# A helical minibinder against a RidA family protein

We start with a 73-residue minibinder that lays two helices against a RidA family protein from Actinomycetes, mostly along its loops. Every structure and outcome here is computed, and none has been checked by experiment.

The target: MARITKVTNAPAPSGRYSHAIVANGLIFCAGQGSKDPDTWVEAGLDLDEDGTIVGYDIRVQARGCFRNLSSVLASAGAGLDDVVEVNVYLVDMNDFAAMNEVFAEVFPDVQPVRTTIGVAGLPGRNFIEIRAVAVAPKPGEEQR

The starting binder: SKEELEEAIEFVREAIDRLQYIQQVLQQMIEELEDSGENPEEVKKLKAIKKAVFKLEKAANAILIELNELLNQ

Co-folded model of the target and the binder:
């Protein structure tokens, strides 16, 4: 079992948890929001001059989630093509179709199993969060 | 050193998280008072405080960008 606790190009954990755990040939990834590791701002927010959320772009947020996931997977020697399961959490189920378009962009050939549910809220200024499981590379191999 | 710069980046990220959380709390308080129609002068004060916290967040975002540029040299 290996713990991945430092991925500089993805958001750091906000508590006492790992970015990922590699166990039994699988990579168990922590949930990912859309926060940009360079600016520390959630992607796709429309903020007014007072910092109030006046809108958001769920496609931009979803792409941010998968970017952060890809960075976590890369630290374990894997990529998005190794993903076998995705859980999608939406604050507003009206965003399902737009999220689904991004999902198809990310997984054009790989078709991971998926669950999508509506939730009352997510940490930070996120309207989507994703959680994934991927296949780990064999010891001594690097994947891209 | 690279390690010192990474530590500074983490501290700035933590500060940004706290500034964002304060804004969320203030926004919830403002919405509750506006919905009730109560305490319009308190709402005005809370909005001014939230705006000041937002300016601090923007400054911290700019600092973080500069630190990341140094790390990637």
């Amino acid at each position: 079992m290996a713990r991945i606790t430092k991925v500089t190009n993805a958001p750091a954990p906000s508590g006492r948890y790992s970015h990922a755990i590699v166990a039994n040939g699988l990579i168990f990834c922590a949930g990912q929001g859309s926060k940009d590791p360079d600016t520390w701002v959630e992607a796709g927010l429309d903020l007014d001059e007072d910092g109030t959320i006046v809108g958001y772009d769920i496609r931009v947020q979803a792409r941010g989630c998968f970017r952060n996931l890809s960075s976590v997977l890369a630290s374990a020697g894997a990529g998005l093509d190794d993903v076998v399961e995705v859980n999608v959490y939406l604050v507003d189920m009206n965003d399902f179709a737009a999220m689904n378009e991004v999902f198809a962009e990310v997984f054009p050939d790989v078709q991971p199993v998926r669950t999508t549910i509506g939730v009352a809220g997510l940490p930070g200024r996120n309207f989507i969060e994703i959680r994934a499981v991927a296949v780990a590379p064999k010891p001594g191999e690097e994947q891209r | 050193s690279k390690e010192e710069l990474e530590e500074a980046i983490e501290f700035v990220r933590e500060a940004i998280d706290r500034l964002q959380y304060i804004q969320q709390v203030l926004q919830q308080m403002i919405e509750e008072l506006e919905d009730s129609g109560e305490n319009p002068e308190e709402v005005k004060k809370l909005k001014a405080i939230k705006k000041a916290v937002f300016k601090l967040e923007k400054a911290a975002n700019a600092i973080l960008i500069e630190l990341n540029e140094l790390l990637n040299q």

Helix 1 meets the target's K35 and W40. Helix 2 runs from the target's L47–T52 stretch to its D38 and T39, and both helices reach its R125. Changes are always to the binder, and contact partners always belong to the target.

## Around W40 and D50

Our first trial combines E6D, I16L and K50S. E6 grazes K6, I16 rests against W40, and K50 hydrogen-bonds to T52. When these are applied, contact with the target should weaken. L16 still meets W40, but D6 and S50 find no lasting partner. The lost T52 bond may matter, though we cannot separate the changes.

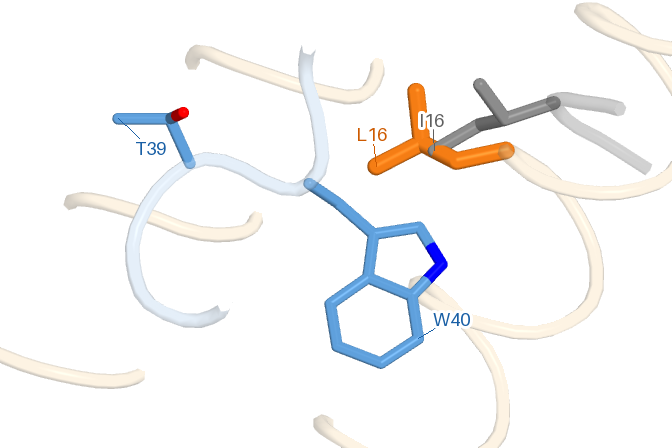
I16L beside T39 and W40, with the old side chain gray, the new one orange and target residues blue. These views use one predicted model apiece and draw its polar contacts as dashes; the text counts only contacts that most of the models share.

Back on the starting design, we try K51R, where the lysine lies against D50 and forms a salt bridge with it. Here the binder is predicted to bind about as well as before. Arginine keeps both interactions, so either positive side chain seems to serve. We keep the lysine.

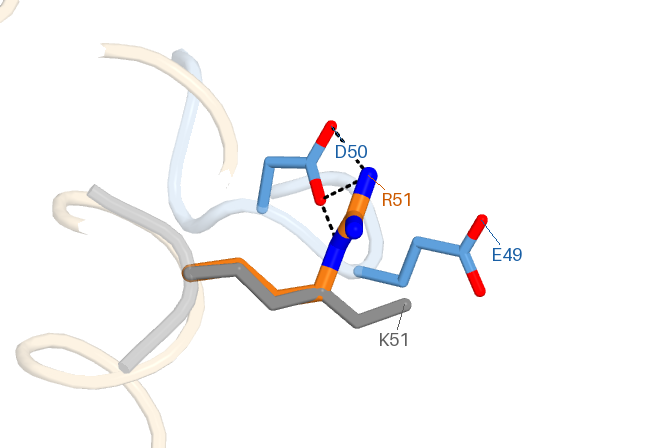
K51R with the target's E49 and D50.

Next is D17Q. The aspartate makes a salt bridge with K35 and a hydrogen bond to W40. Following this change, predicted binding is weaker. Glutamine only brushes S14, K35 and W40, probably because it is neutral and longer, and so suits neither interaction.

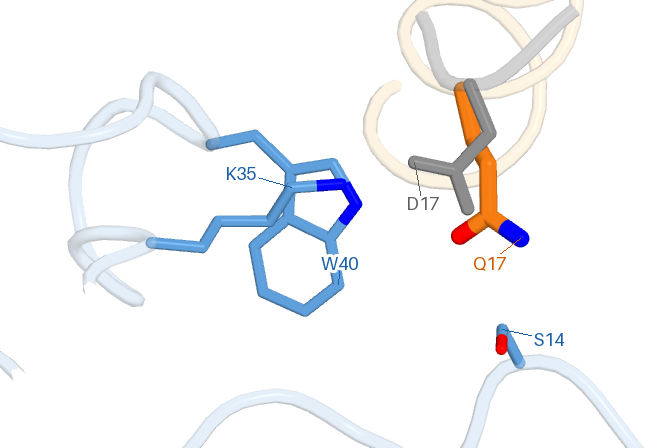
D17Q with the target's S14, K35 and W40.

## Along helix 2

Now L64A, which trims a leucine lying against T39 and W40. When it is applied, contact with the target should strengthen, and this becomes the best design so far. Yet alanine hardly reaches D38, so the contacts alone don't explain the gain. Perhaps leucine crowds the loop.

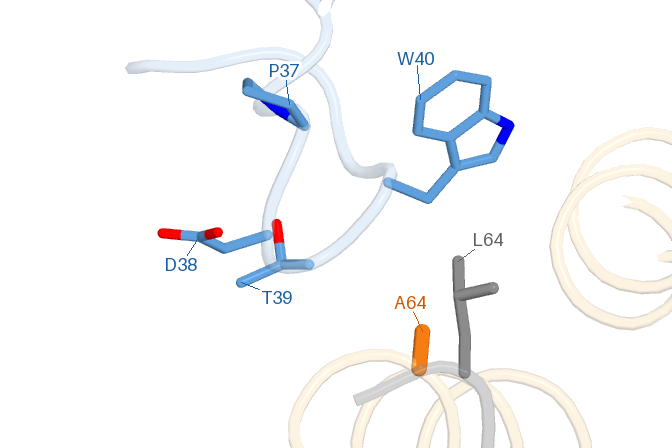
L64A with the target's P37 through W40.

Then we pair F54Y with N68Y. F54 covers L47, E49, D50 and G51, while N68 hydrogen-bonds to the backbone of P37 and D38. As for this pair, the binder is expected to bind worse. Y54 loses L47, and Y68 gives up the backbone bonds and merely skims D38. Either loss could be responsible.

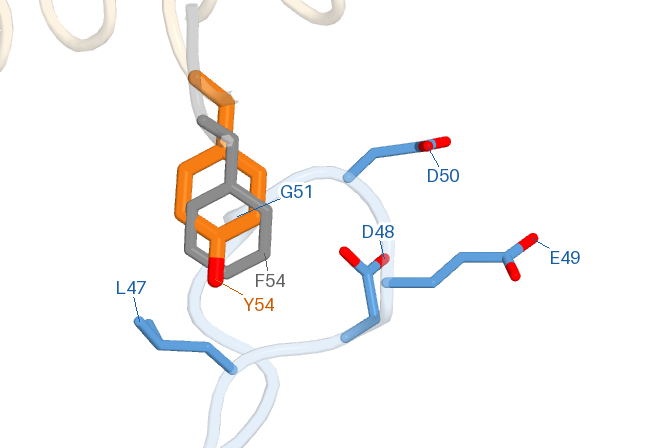
F54Y with the target's L47 through G51.

## The P37–W40 loop and its surroundings

Consider R13T. The arginine hydrogen-bonds to the backbone of T8 and P37 and lies against W40, which its own backbone also bonds to. Following this change, modelled binding is far weaker. The binder shifts, with T13 bonding to the P13 backbone and touching S14 and W40. I16 and D17 lose their hold on W40, and Q20 its bond to K35. Arginine's long reach apparently positions the whole helix.

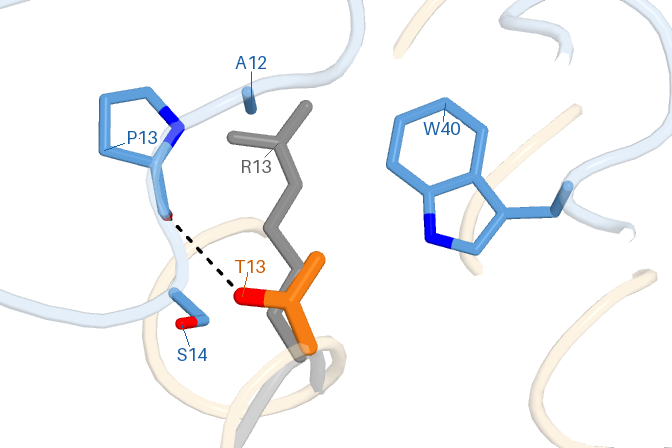
R13T with the target's A12, P13, S14 and W40, the old binder laid onto the new pose.

The next trial joins R13V, at that same arginine, to N61D, whose asparagine bonds to the T39 backbone. When both are applied, contact should weaken sharply. No reliable placement of the binder emerges. Valine cannot make arginine's side-chain bonds and aspartate is a poor hydrogen-bond donor, so both are suspects.

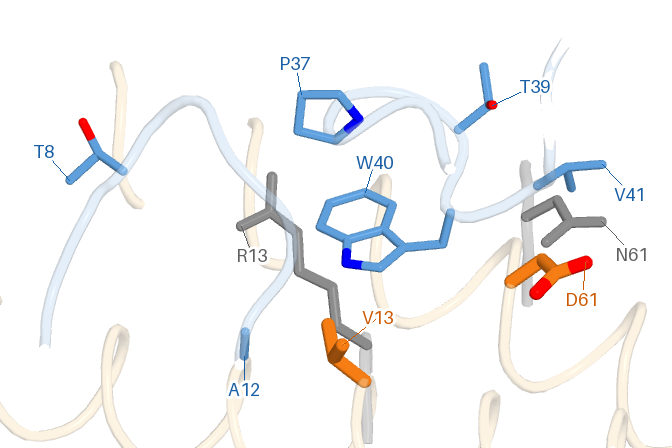
R13V and N61D with the target's T8, A12, P37, T39, W40 and V41.

Now R13S, D17Y and A64H, replacing the arginine at P37 and W40, the partner of K35, and the alanine near D38. As for this trio, the binder is predicted to bind far worse. Its position is uncertain, so we cannot read new contacts, but removing two charged contacts from helix 1 is a plausible cause.

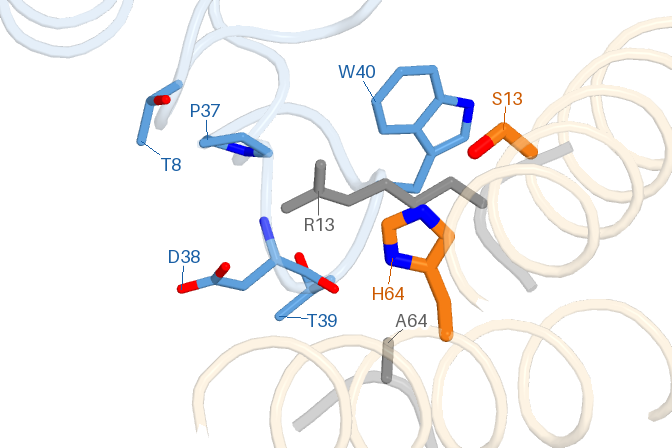
R13S and A64H with the target's T8 and P37 through W40.

Over on helix 2, K50V replaces a lysine that bonds to T52 and the D50 backbone. Following this change, computed binding is weaker. Valine only grazes D50. Like serine earlier, it probably lacks the reach for those bonds, and it has no donor group in its side chain.

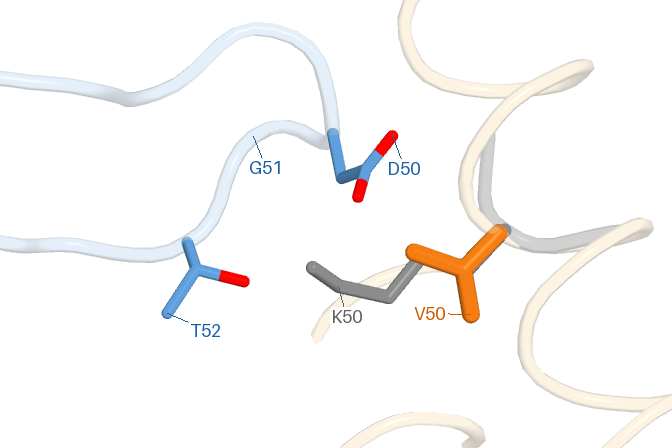
K50V with the target's D50, G51 and T52.

Next come E6Y, R13Y and A64H. E6 and A64 lightly touch K6 and D38, respectively, while R13 bridges T8, P37 and W40. When these are applied, contact should weaken greatly. Again there is no trustworthy pose. Aromatic bulk may be no substitute for arginine, though the other changes could contribute.

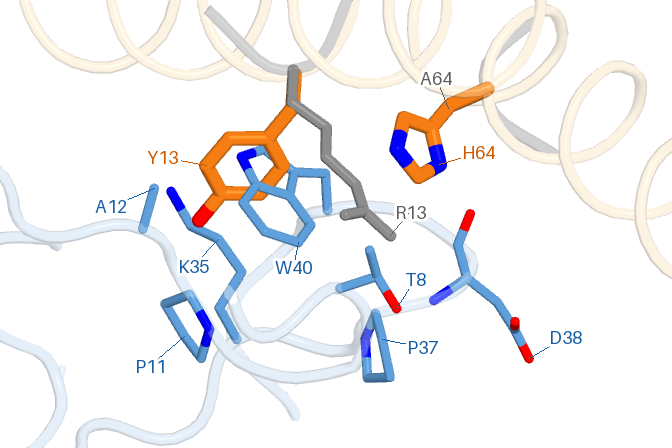
R13Y and A64H with the target's T8, P11, A12, K35, P37, D38 and W40, the variant laid onto the earlier design's pose.

## From R125 across to helix 2

Take Q20K, Q24E and A64I. Q20 bonds to K35 and the W40 backbone and leans on R125; Q24 skims G124 and R125; A64 skims D38. As for these changes, the binder is expected to bind worse. K20 gains a salt bridge with E42, E24 bonds to the G124 backbone, and I64 meets T39. But K20 sits near the positive K35 and R125, and R13 loses T8. Repulsion or renewed bulk at 64 may outweigh the gains.

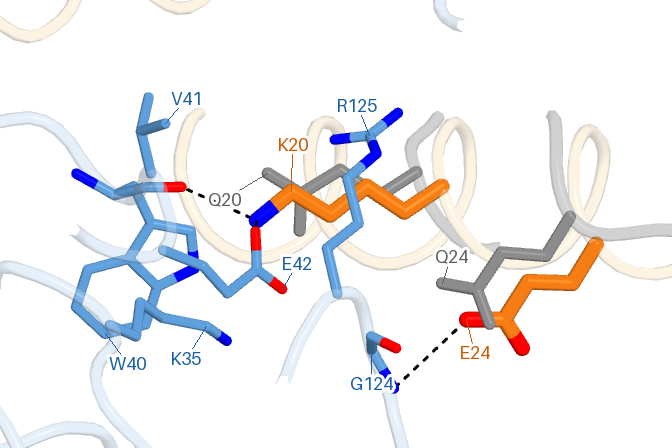
Q20K and Q24E with the target's K35, W40, V41, E42, G124 and R125.

Then F54V and A64N, exchanging the ring over L47 and E49–G51 and the alanine beside D38. Following these changes, predicted binding is far weaker. The binder has no dependable placement. Valine is probably too small to cover that patch, but asparagine may share the blame.

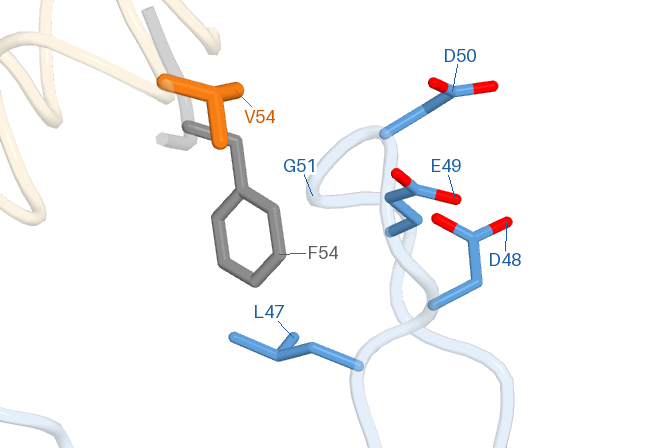
F54V with the target's L47 through G51.

We revisit K51R, at the D50 salt bridge, together with I65A, whose isoleucine rests on T39. When both are applied, contact should strengthen, giving us a new best design so far. R51 keeps the bridge and adds E49, A65 makes a backbone-to-backbone bond with D38, and N61 settles against T39 and V41. K51R alone made little difference earlier, which hints that alanine lets the helix approach, but I65A is never tested alone.

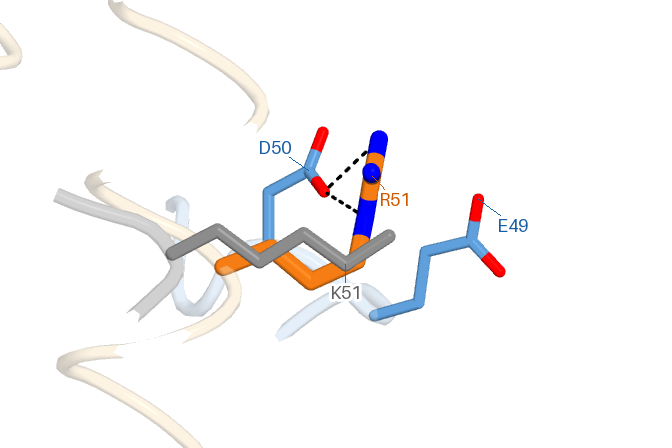
K51R with the target's E49 and D50.

On that design we try A64S, where alanine lightly touches D38 and T39. As for this change, the binder is predicted to bind about as well as before. Serine bonds to the D38 backbone and meets T39, perhaps only repaying the cost of taking its hydroxyl out of water. Alanine stays.

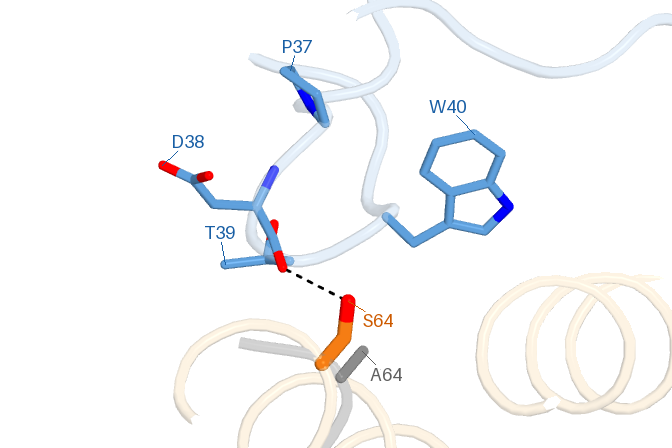
A64S with the target's P37 through W40.

Now Q20F, K44E and A64S together. Q20 bonds to the W40 backbone and leans on R125, K44 has no lasting partner, and A64 remains near D38 and T39. Following these changes, modelled binding is stronger, and we carry all three forward. F20 lies against G124 and R125, S64 bonds to D38 again, and E44 stays unengaged, while K50 loses T52. An aromatic ring suits arginine's flat, charged group, but we cannot separate its effect from that of K44E.

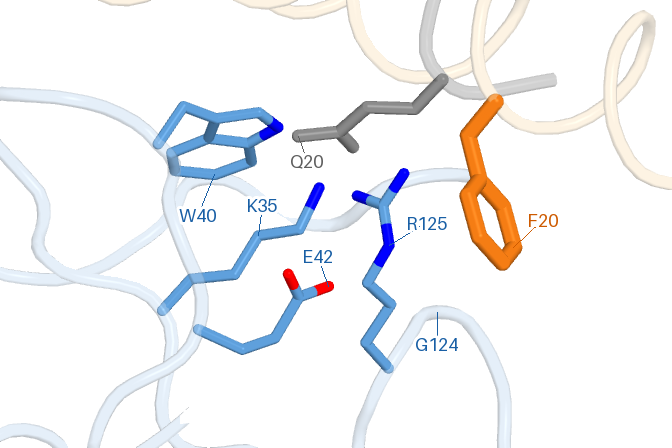
Q20F with the target's K35, W40, E42, G124 and R125.

Next, F20Q and S64K replace the ring at G124 and R125 and the serine at D38 and T39. When they are applied, contact should weaken sharply. Q20 bonds to K35 and W40, and K64 still bonds to D38, but N61 loses T39 and V41, and A65 its backbone bond. Lysine may push helix 2 away, on top of any cost of losing the ring.

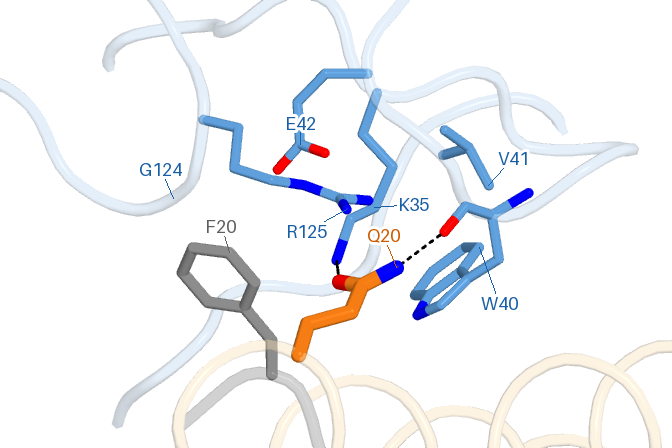
F20Q with the target's K35, W40, V41, E42, G124 and R125.

## The complete interface

The overall best carries Q20F, K44E, K51R, L64S and I65A. It is predicted to bind far better than the start, with a confidently modelled interface.

Its sequence: SKEELEEAIEFVREAIDRLFYIQQVLQQMIEELEDSGENPEEVEKLKAIKRAVFKLEKAANAISAELNELLNQ

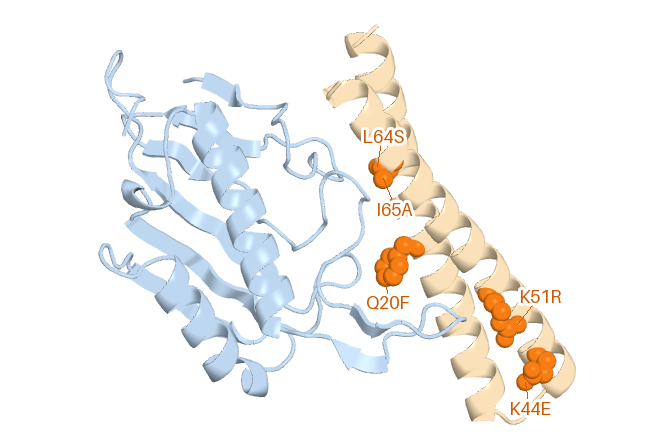
The final complex, with the target pale blue, the binder pale orange and side chains that differ from the start as orange spheres.

So what does this target want? On helix 1, the predictions favor arginine at 13 for P37 and W40, and aspartate at 17 for K35 and W40. The best design also has hydrophobic I16 against W40 and aromatic F20 against G124 and R125.

On helix 2, they favor lysine at 50, a positive residue at 51 for D50, and phenylalanine at 54 over L47–G51. E57, never varied, pairs with R125. Along D38 and T39, they favor small residues at 64 and probably 65, flanked by asparagines at 61 and 68 that bond to the loop's backbone.

They argue against replacing R13, neutralizing D17 or shortening K50. More tentatively, since these changes came in combinations, avoid shrinking F54, putting positive charge at 20, or adding bulk at 64.